The target was a DinB-like domain-containing protein from Bacteroidota, possibly a single domain of it: MPTPETTAAEWWQRGPLEGLLPVFQPSAHAILQARDELMHALTDFPDALLWQPLYGMASVGFHLQHITGVLDRLLTYAQGLSLTNEQLQYLQQEGKADGNQTCSELLFRVSYQVHKTLAAVGKMQADAPELIRTIGRKKIPTTQLGLVFHAAEHMMRHTGQVLVTARVQLELYQQATQKE

The starting design was a 64-residue minibinder: MPVEEELGQIGAFLVIPKIKKGKLKEAEKVFNSVIEKIKELIKNKEIAEKAIKILKKLVKKALQ

Predicted complex (target, then binder):
């Protein structure tokens, strides 16, 4: 059995991030953990496999695009703002194959969006984490804290899905290239 | 950590492993792609230029 490679503690064990109030720390830790797991797992993922669905499940490329888009949209709602036309356009394009995009570019977009999300959370008035916010055109009520937590929850859910999908895709790819 | 330093390090994380594995053509393709993505996504031109400078410095060190 190989020894575990990671010797660094997971984010929840590294103490508080500077500039973030305690109530936002769990969400920030989860977002950073998901980013690190995506970067480590997908750095060498083949671009040719990005847009291939696996047994009807979403593609690796979709998950990476969706993570970026969801963080962007939930952050917009947490700031008390409505989605722009550009954000709605991006939502409509999630998952559509783009032969010019690479896995490295998608990972870079995720990482940059993580930075923007945490920077904006650090600027929020934390003395109002229960501040009422709304979601979408239907103005479904929620809170600033709820939106920030949901961003972390949603990102981790898709990170788990994409890591499994990518592992299976790589195994199938390797078997096909090594076929007798 | 300043944003340009973080972006430079993220880019280096994507490039340097390919250099160390001897995949130099692939590393160059990823390097150029990251630079193009920084210019596309980073609206503040000064931050983008600083991030690219940091990325170039890190990659140059890995080639030594």
């Amino acid at each position: 059995m190989p020894t575990p490679e990671t010797t660094a503690a997971e984010w929840w064990q590294r103490g508080p991030l500077e500039g973030l109030l305690p109530v936002f720390q769990p969400s920030a830790h989860a977002i950073l953990q998901a980013r690190d797991e995506l970067m480590h797992a997908l750095t060498d993922f083949p671009d040719a496999l990005l847009w291939q669905p696996l047994y009807g499940m979403a593609s690796v490329g979709f998950h990476l695009q969706h993570i970026t888009g969801v963080l962007d949209r939930l952050l917009t709602y947490a700031q008390g703002l409505s989605l722009t036309n550009e954000q709605l356009q991006y939502l409509q394009q999630e998952g559509k194959a783009d032969g010019n995009q690479t896995c490295s570019e998608l990972l870079f977009r995720v990482s940059y969006q993580v930075h923007k999300t945490l920077a904006a959370v650090g600027k929020m008035q934390a003395d109002a984490p229960e501040l009422i916010r709304t979601i979408g055109r239907k103005k479904i009520p929620t809170t600033q804290l709820g939106l920030v937590f949901h961003a972390a929850e949603h990102m981790m859910r898709h990170t788990g899905q994409v890591l499994v999908t990518a592992r299976v895709q790589l195994e199938l790819y390797q078997q096909a290239t090594q076929k007798e | 950590m300043p944003v340009e330093e973080e972006l430079g390090q993220i880019g280096a994380f994507l490039v340097i492993p390919k250099i160390k594995k001897g995949k130099l053509k692939e590393a160059e393709k990823v390097f150029n792609s990251v630079i193009e993505k920084i210019k596309e996504l980073i609206k503040n031109k000064e931050i983008a230029e600083k991030a690219i400078k940091i990325l170039k410095k890190l990659v140059k060190k890995a080639l030594q």

The site centred on a helical face of the target, where F108, Y112 and H115 offered rings to pack against, flanked by S104, E105, L107, R109 and S111. Beside it lay target R35, M39 and H40, with D44 in a loop. The binder met this surface with its first two helices. Below, mutations always refer to the binder, and target residues are identified as such. All structures and outcomes here were predicted by computation rather than measured.

## Design 1: positions 38 and 41

I38->F/L41->E ranked far worse than the starting design. In the second helix, L41 had rested against target F108, R109 and Y112. Glutamate formed a salt bridge with target R109 but left F108. Although F38 still touched that ring, binder L7 and V34 no longer did. The new charge pair probably could not repay the lost hydrophobic packing.

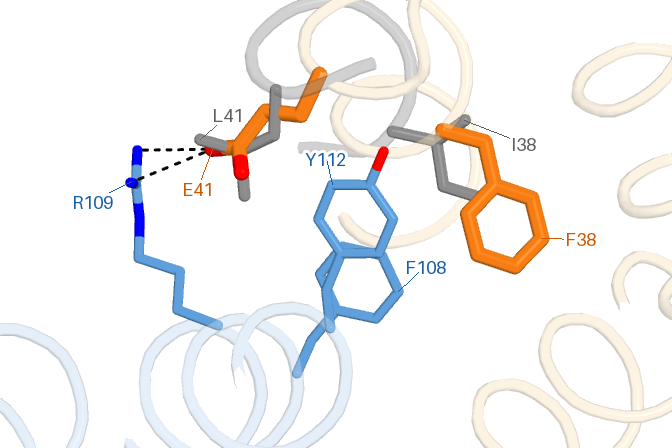
L41->E and I38->F are shown with old side chains in gray, new ones in orange, and target F108, R109 and Y112 in blue. Here and below, any dashes link polar atoms that lie close in one sampled model; only those that persist from model to model count as bonds in the text.

## Design 2: positions 3 and 6

The predicted effect of V3->A/E6->W was negative. Near the start of the first helix, alanine lost valine's contact with target H115. Tryptophan kept a hydrogen bond to that histidine and reached target Y112, but could not replace glutamate's salt bridge to target R35. Either loss may have mattered.

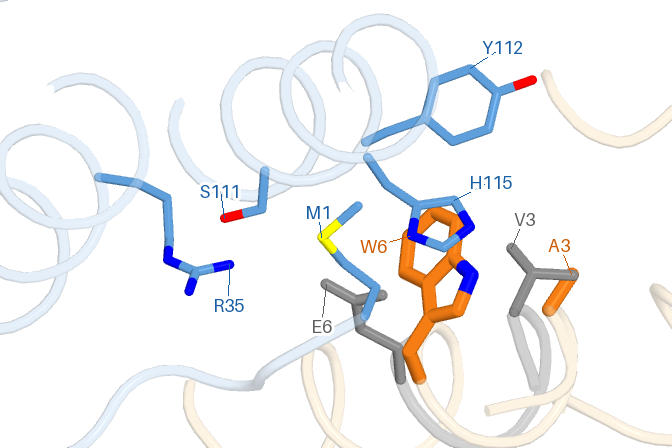
E6->W and V3->A are shown with target R35, Y112 and H115.

## Design 3: positions 6 and 40

With E6->D/E40->D, the modelled interface deteriorated. Each mutation kept the charge while shortening the side chain by one carbon. D6 still paired with target R35 but lost H115, and D40, in the second helix, gave up the salt bridge to target R109. Charge without sufficient reach was apparently inadequate.

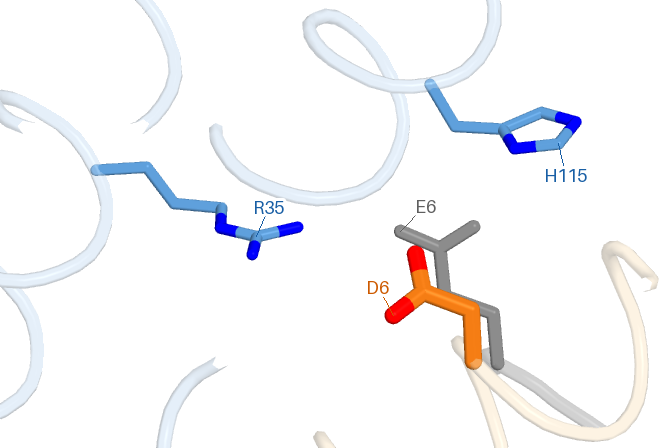
E6->D is shown with target R35 and H115.

## Design 4: positions 3 and 10

V3->Q/I10->S ranked worse than the start. Glutamine preserved the contact with target H115. In the first helix, I10 had lain against target F108 and S111, whereas serine offered only a hydrogen bond to the latter. A polar group may have suited this greasy patch poorly, though its effect was not isolated.

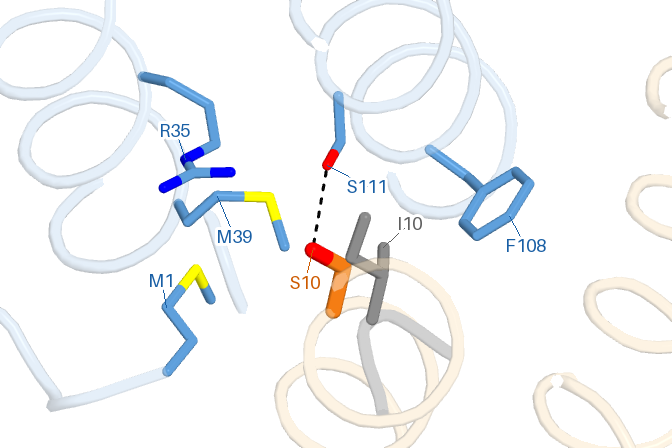
I10->S is shown near target M39, F108 and S111.

## Design 5: positions 7 and 13

L7->N/F13->V had a strongly negative predicted effect. L7 had covered target F108 and Y112, and F13 had met target M39 and H40. The variant could not be placed reliably, so its contacts were unknown. Removing so much nonpolar surface from the first helix was a plausible cause.

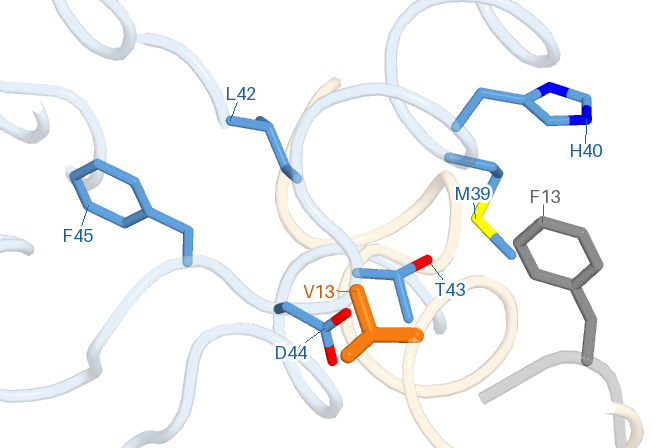
F13->V is overlaid on the earlier design's pose, near target M39, H40 and T43.

## Design 6: positions 10 and 14

The modelled interface deteriorated sharply with I10->T/L14->Q. Threonine retained isoleucine's partners, touched target M39 and hydrogen-bonded to target S111. Glutamine bonded to target S104 but abandoned leucine's packing against target M39 and L107. Binder E6 and S33 also lost hydrogen bonds. The cost of burying polar groups probably outweighed their new interactions.

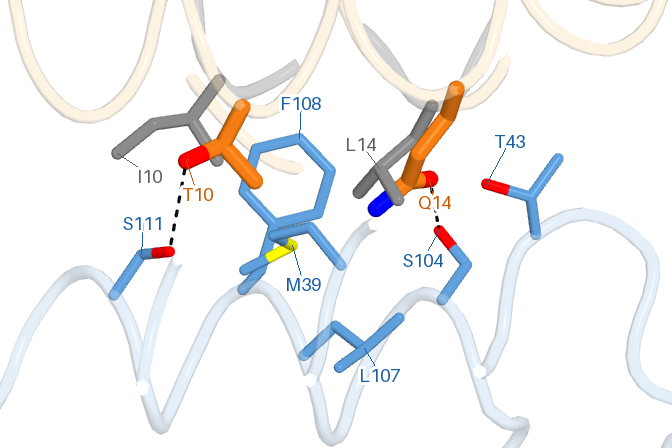
L14->Q and I10->T are shown with target M39, S104, L107, F108 and S111.

## Design 7: positions 9 and 37

Q9->E/K37->L ranked better and became the running best, so both mutations were carried forward. In the second helix, leucine kept lysine's packing against target E105 and F108 while removing a positive charge beside target R109, which presumably relieved repulsion. E9 touched target M1, where Q9 had lacked a stable partner, and binder E6 gained a hydrogen bond to that methionine's backbone. Either mutation could have contributed.

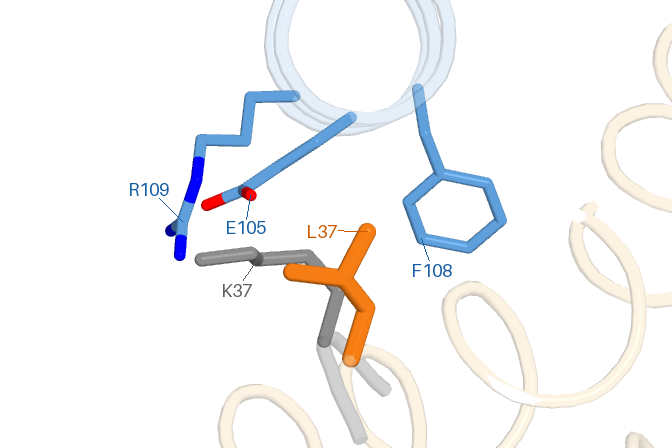
K37->L is shown with target E105, F108 and R109.

## Design 8: positions 37 and 41

L37->K/L41->S ranked far worse than the new running best. Lysine restored the like charge near target R109, while the small, polar S41 held target Y112 but lost F108. Binder E6 and E9 also lost interactions with target M1. Repulsion and thinner packing may have acted together.

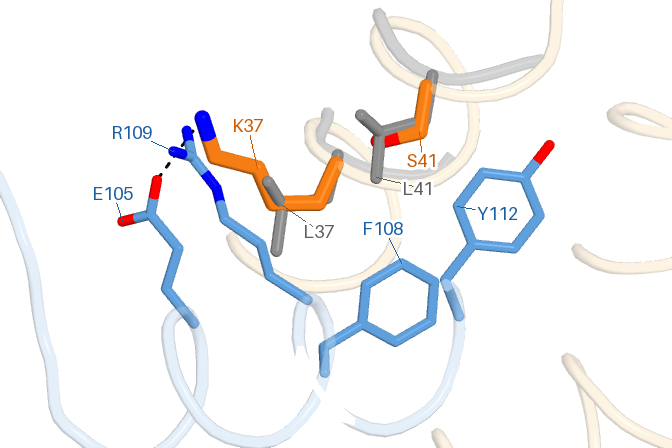
L37->K and L41->S are shown with target E105, F108, R109 and Y112.

## Design 9: positions 9 and 30

For E9->M/V30->F, the predicted effect was strongly negative. E9 had touched target M1, and V30, in the second helix, had sat against target S104. No dependable arrangement of the complex emerged. Phenylalanine may have been too bulky, but there were no contacts to confirm this.

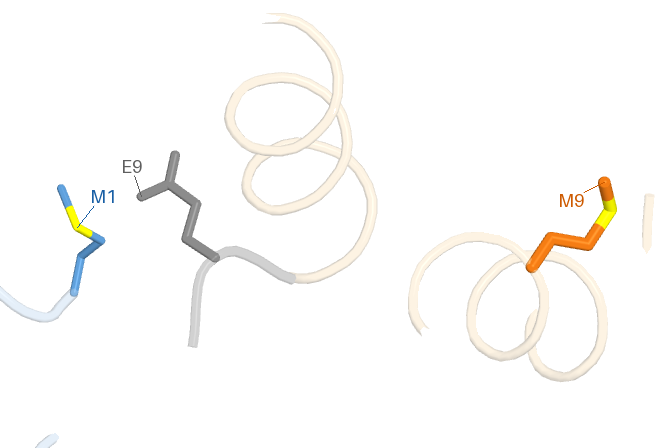
E9->M is overlaid on the earlier design's pose, beside target M1.

## Design 10: positions 7 and 17

The modelled interface improved with L7->M/P17->S, and both mutations joined the running best. Flexible methionine kept target F108 and Y112 and also reached S111. Serine only grazed target T43, but replacing proline may have relaxed the first helix. Elsewhere, I10 gained target M39, F13 gained target T43, and K23 paired with target D44, although some packing, including L14 against target S104, disappeared. The credit could not be divided between the mutations.

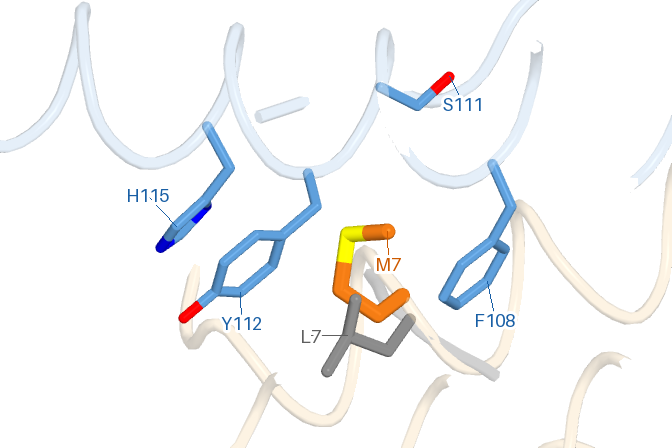
L7->M is shown with target F108, S111, Y112 and H115.

## Design 11: positions 1 and 23

M1->F/K23->H left the ranking about the same and was not retained. Both positions lay in binder loops. F1 exchanged contact with target M1 for target L17 and L118, while histidine lost the salt bridge to target D44. These peripheral changes were either minor or offset each other.

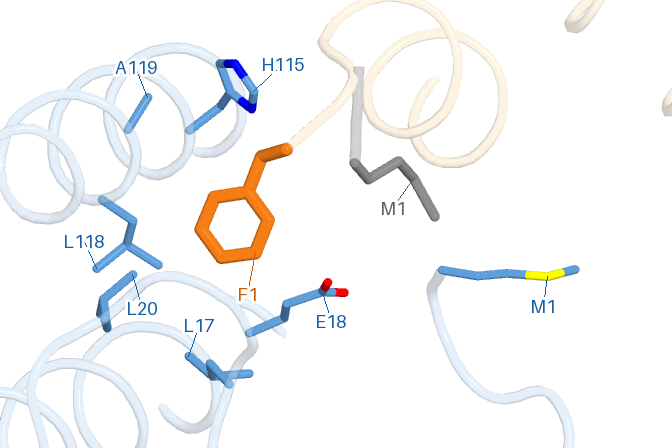
M1->F is shown near target M1, L17 and L118.

## Design 12: positions 7 and 41

M7->Y/L41->P ranked far worse. Tyrosine lay against target Y112 and H115, giving up F108 and S111. Proline likewise kept target Y112 but lost F108, and may have strained the second helix. Withdrawing both side chains from the same central ring probably cost the design heavily.

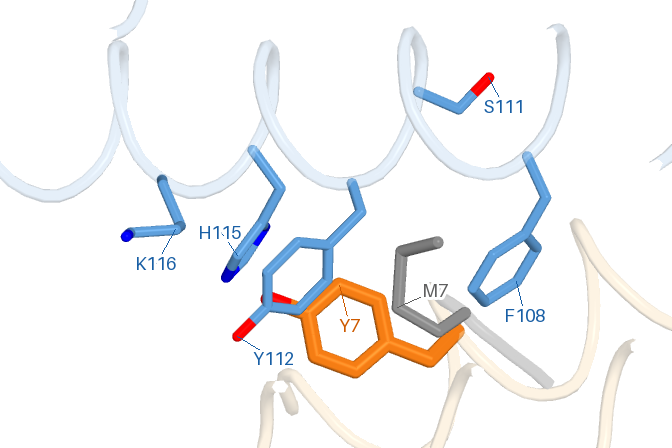
M7->Y is shown with target F108, S111, Y112 and H115.

## Design 13: positions 1 and 13

The predicted effect of M1->F/F13->Y was roughly neutral, and the running best stood. This time F1 stayed against target M1. Tyrosine preserved phenylalanine's contacts with target P4, M39 and T43, losing only H40, which suggested that either aromatic ring could serve here.

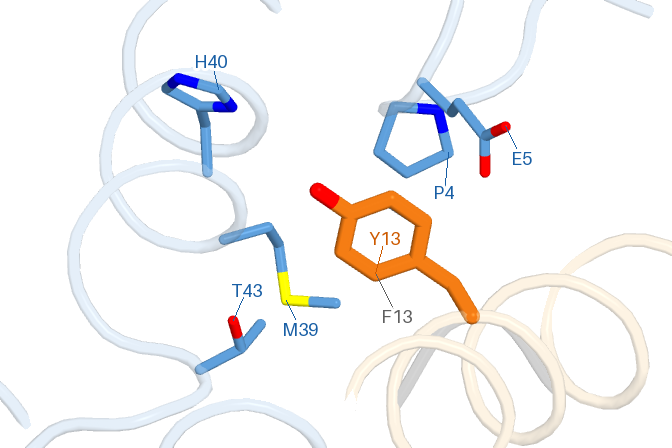
F13->Y is shown with target P4, M39, H40 and T43.

## Design 14: positions 6 and 7

With E6->D/M7->F, the design ranked worse. E6 had linked target M1, R35 and H115, whereas aspartate merely brushed the histidine. Phenylalanine kept target F108 and Y112 but traded S111 for H115, and binder I10 lost target M39. The shorter acid was again suspect, although the rigid ring may have shared the blame.

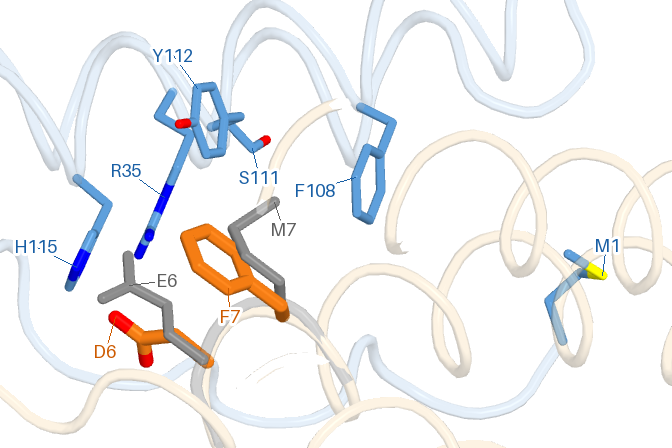
M7->F and E6->D are shown with target M1, R35, F108, S111, Y112 and H115.

## Design 15: positions 17 and 30

S17->K/V30->I ranked level with the running best and was not carried forward. Lysine settled against target T43, and isoleucine, a modest enlargement of valine, kept target S104. Binder L14 gained contact with both, while K23 lost its salt bridge to target D44. Gains and losses may have balanced.

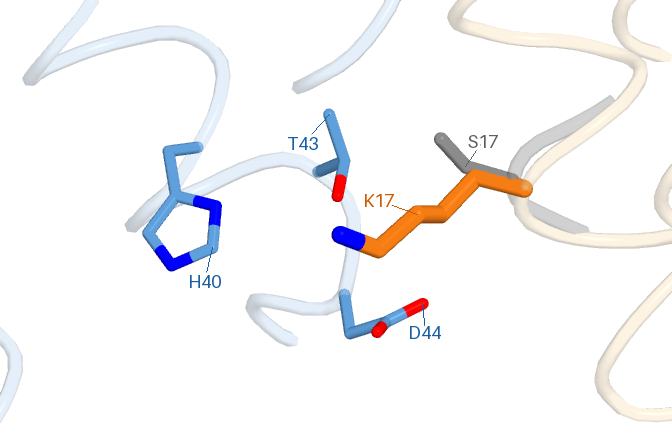
S17->K is shown near target H40, T43 and D44.

## Design 16: positions 6 and 37

E6->Y/L37->D made the modelled interface deteriorate greatly, and the binder adopted a different pose. Tyrosine touched target M1 and H115 without glutamate's polar bonds. Aspartate left leucine's patch at target E105, F108 and R109 for target Y112 and K116. An acid may have been unwelcome beside target E105, but the rearrangement obscured individual effects.

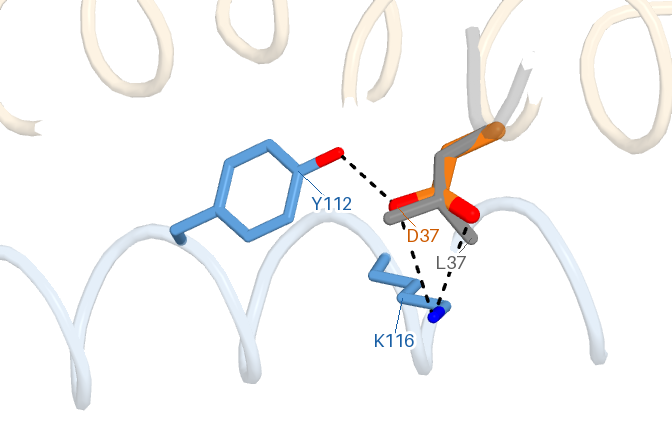
L37->D is shown with target Y112 and K116, with the old binder overlaid on the new pose.

## Design 17: positions 9 and 40

E9->D/E40->R made little predicted difference, so neither mutation was kept. Aspartate maintained the contact with target T3. Arginine lost the salt bridge to target R109, and binder L37 also lost touch with that residue. Tolerance of a charge reversal suggested that this bridge was dispensable, and pointed to E6->D as the likelier problem in design 3.

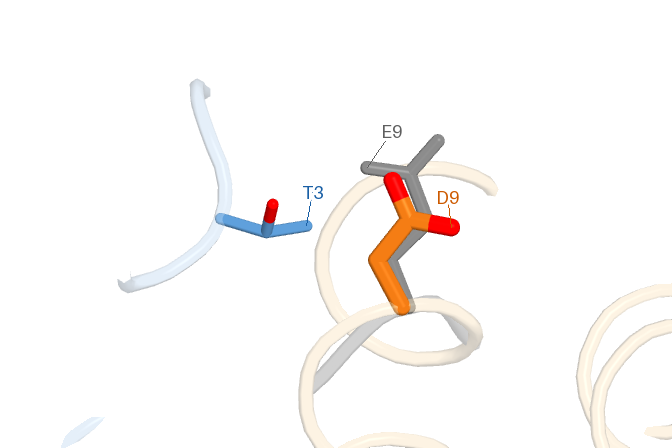
E9->D is shown beside target T3.

## Design 18: positions 10 and 33

With I10->A/S33->T, the ranking held about steady and the running best remained. Alanine kept only target F108, while threonine lost serine's hydrogen bond to target E105. The contacts did not readily explain this tolerance. It suggested that the earlier setbacks involving position 10 arose from polarity or the accompanying mutations, rather than reduced size.

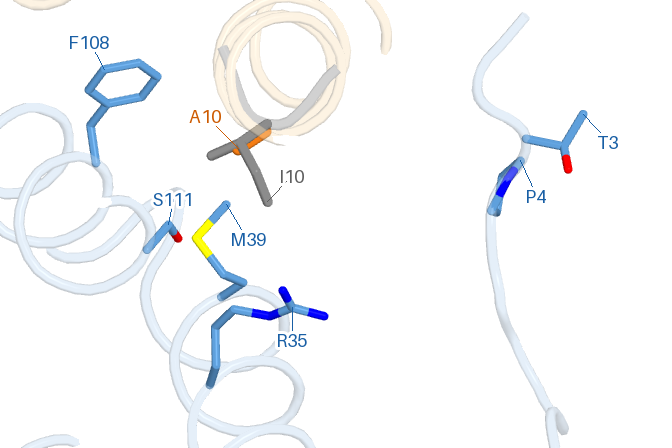
I10->A is shown with target P4, M39, F108 and S111.

## The final design

The overall best was design 10, which carried L7->M/Q9->E/P17->S/K37->L: MPVEEEMGEIGAFLVISKIKKGKLKEAEKVFNSVIELIKELIKNKEIAEKAIKILKKLVKKALQ

It ranked far better than the start, and its interface was predicted with confidence.

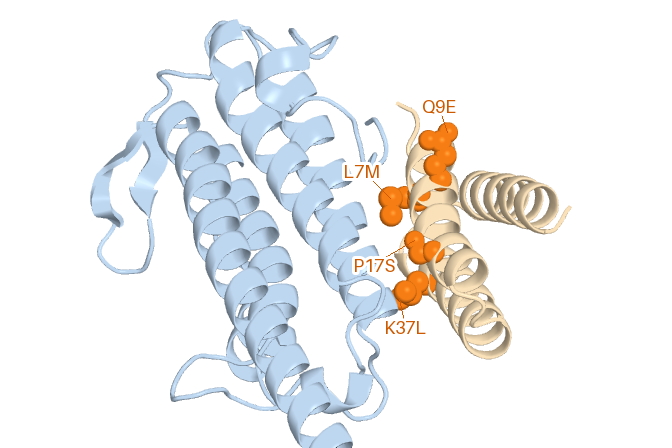
The whole final complex is shown with the target in pale blue, the binder in pale orange, and side chains that differ from the start as orange spheres.

The predictions favored a hydrophobic cover over target F108 and its neighbours, supplied by binder M7, I10, L14, V34, L37, I38 and L41. They favored leucine at 14, 37 and 41, flexible methionine at 7, and an aromatic ring at 13 against target M39. Position 10 accepted isoleucine or alanine, and position 30 valine or isoleucine. Around this core, the preferred design used glutamate at 6 to span target R35, H115 and the M1 backbone, with binder K18 and K21, neither of which was varied, facing target D44. The salt bridges from positions 23 and 40 appeared optional.

Because mutations came in pairs, what to avoid remained an inference. The predictions disfavored designs with polar residues in the core, either charge at 37, aromatic bulk at 7 or 30, proline at 41, or a shorter acid or an aromatic ring at 6. Above all, they favored keeping the packing around target F108 over trading it for new polar bonds.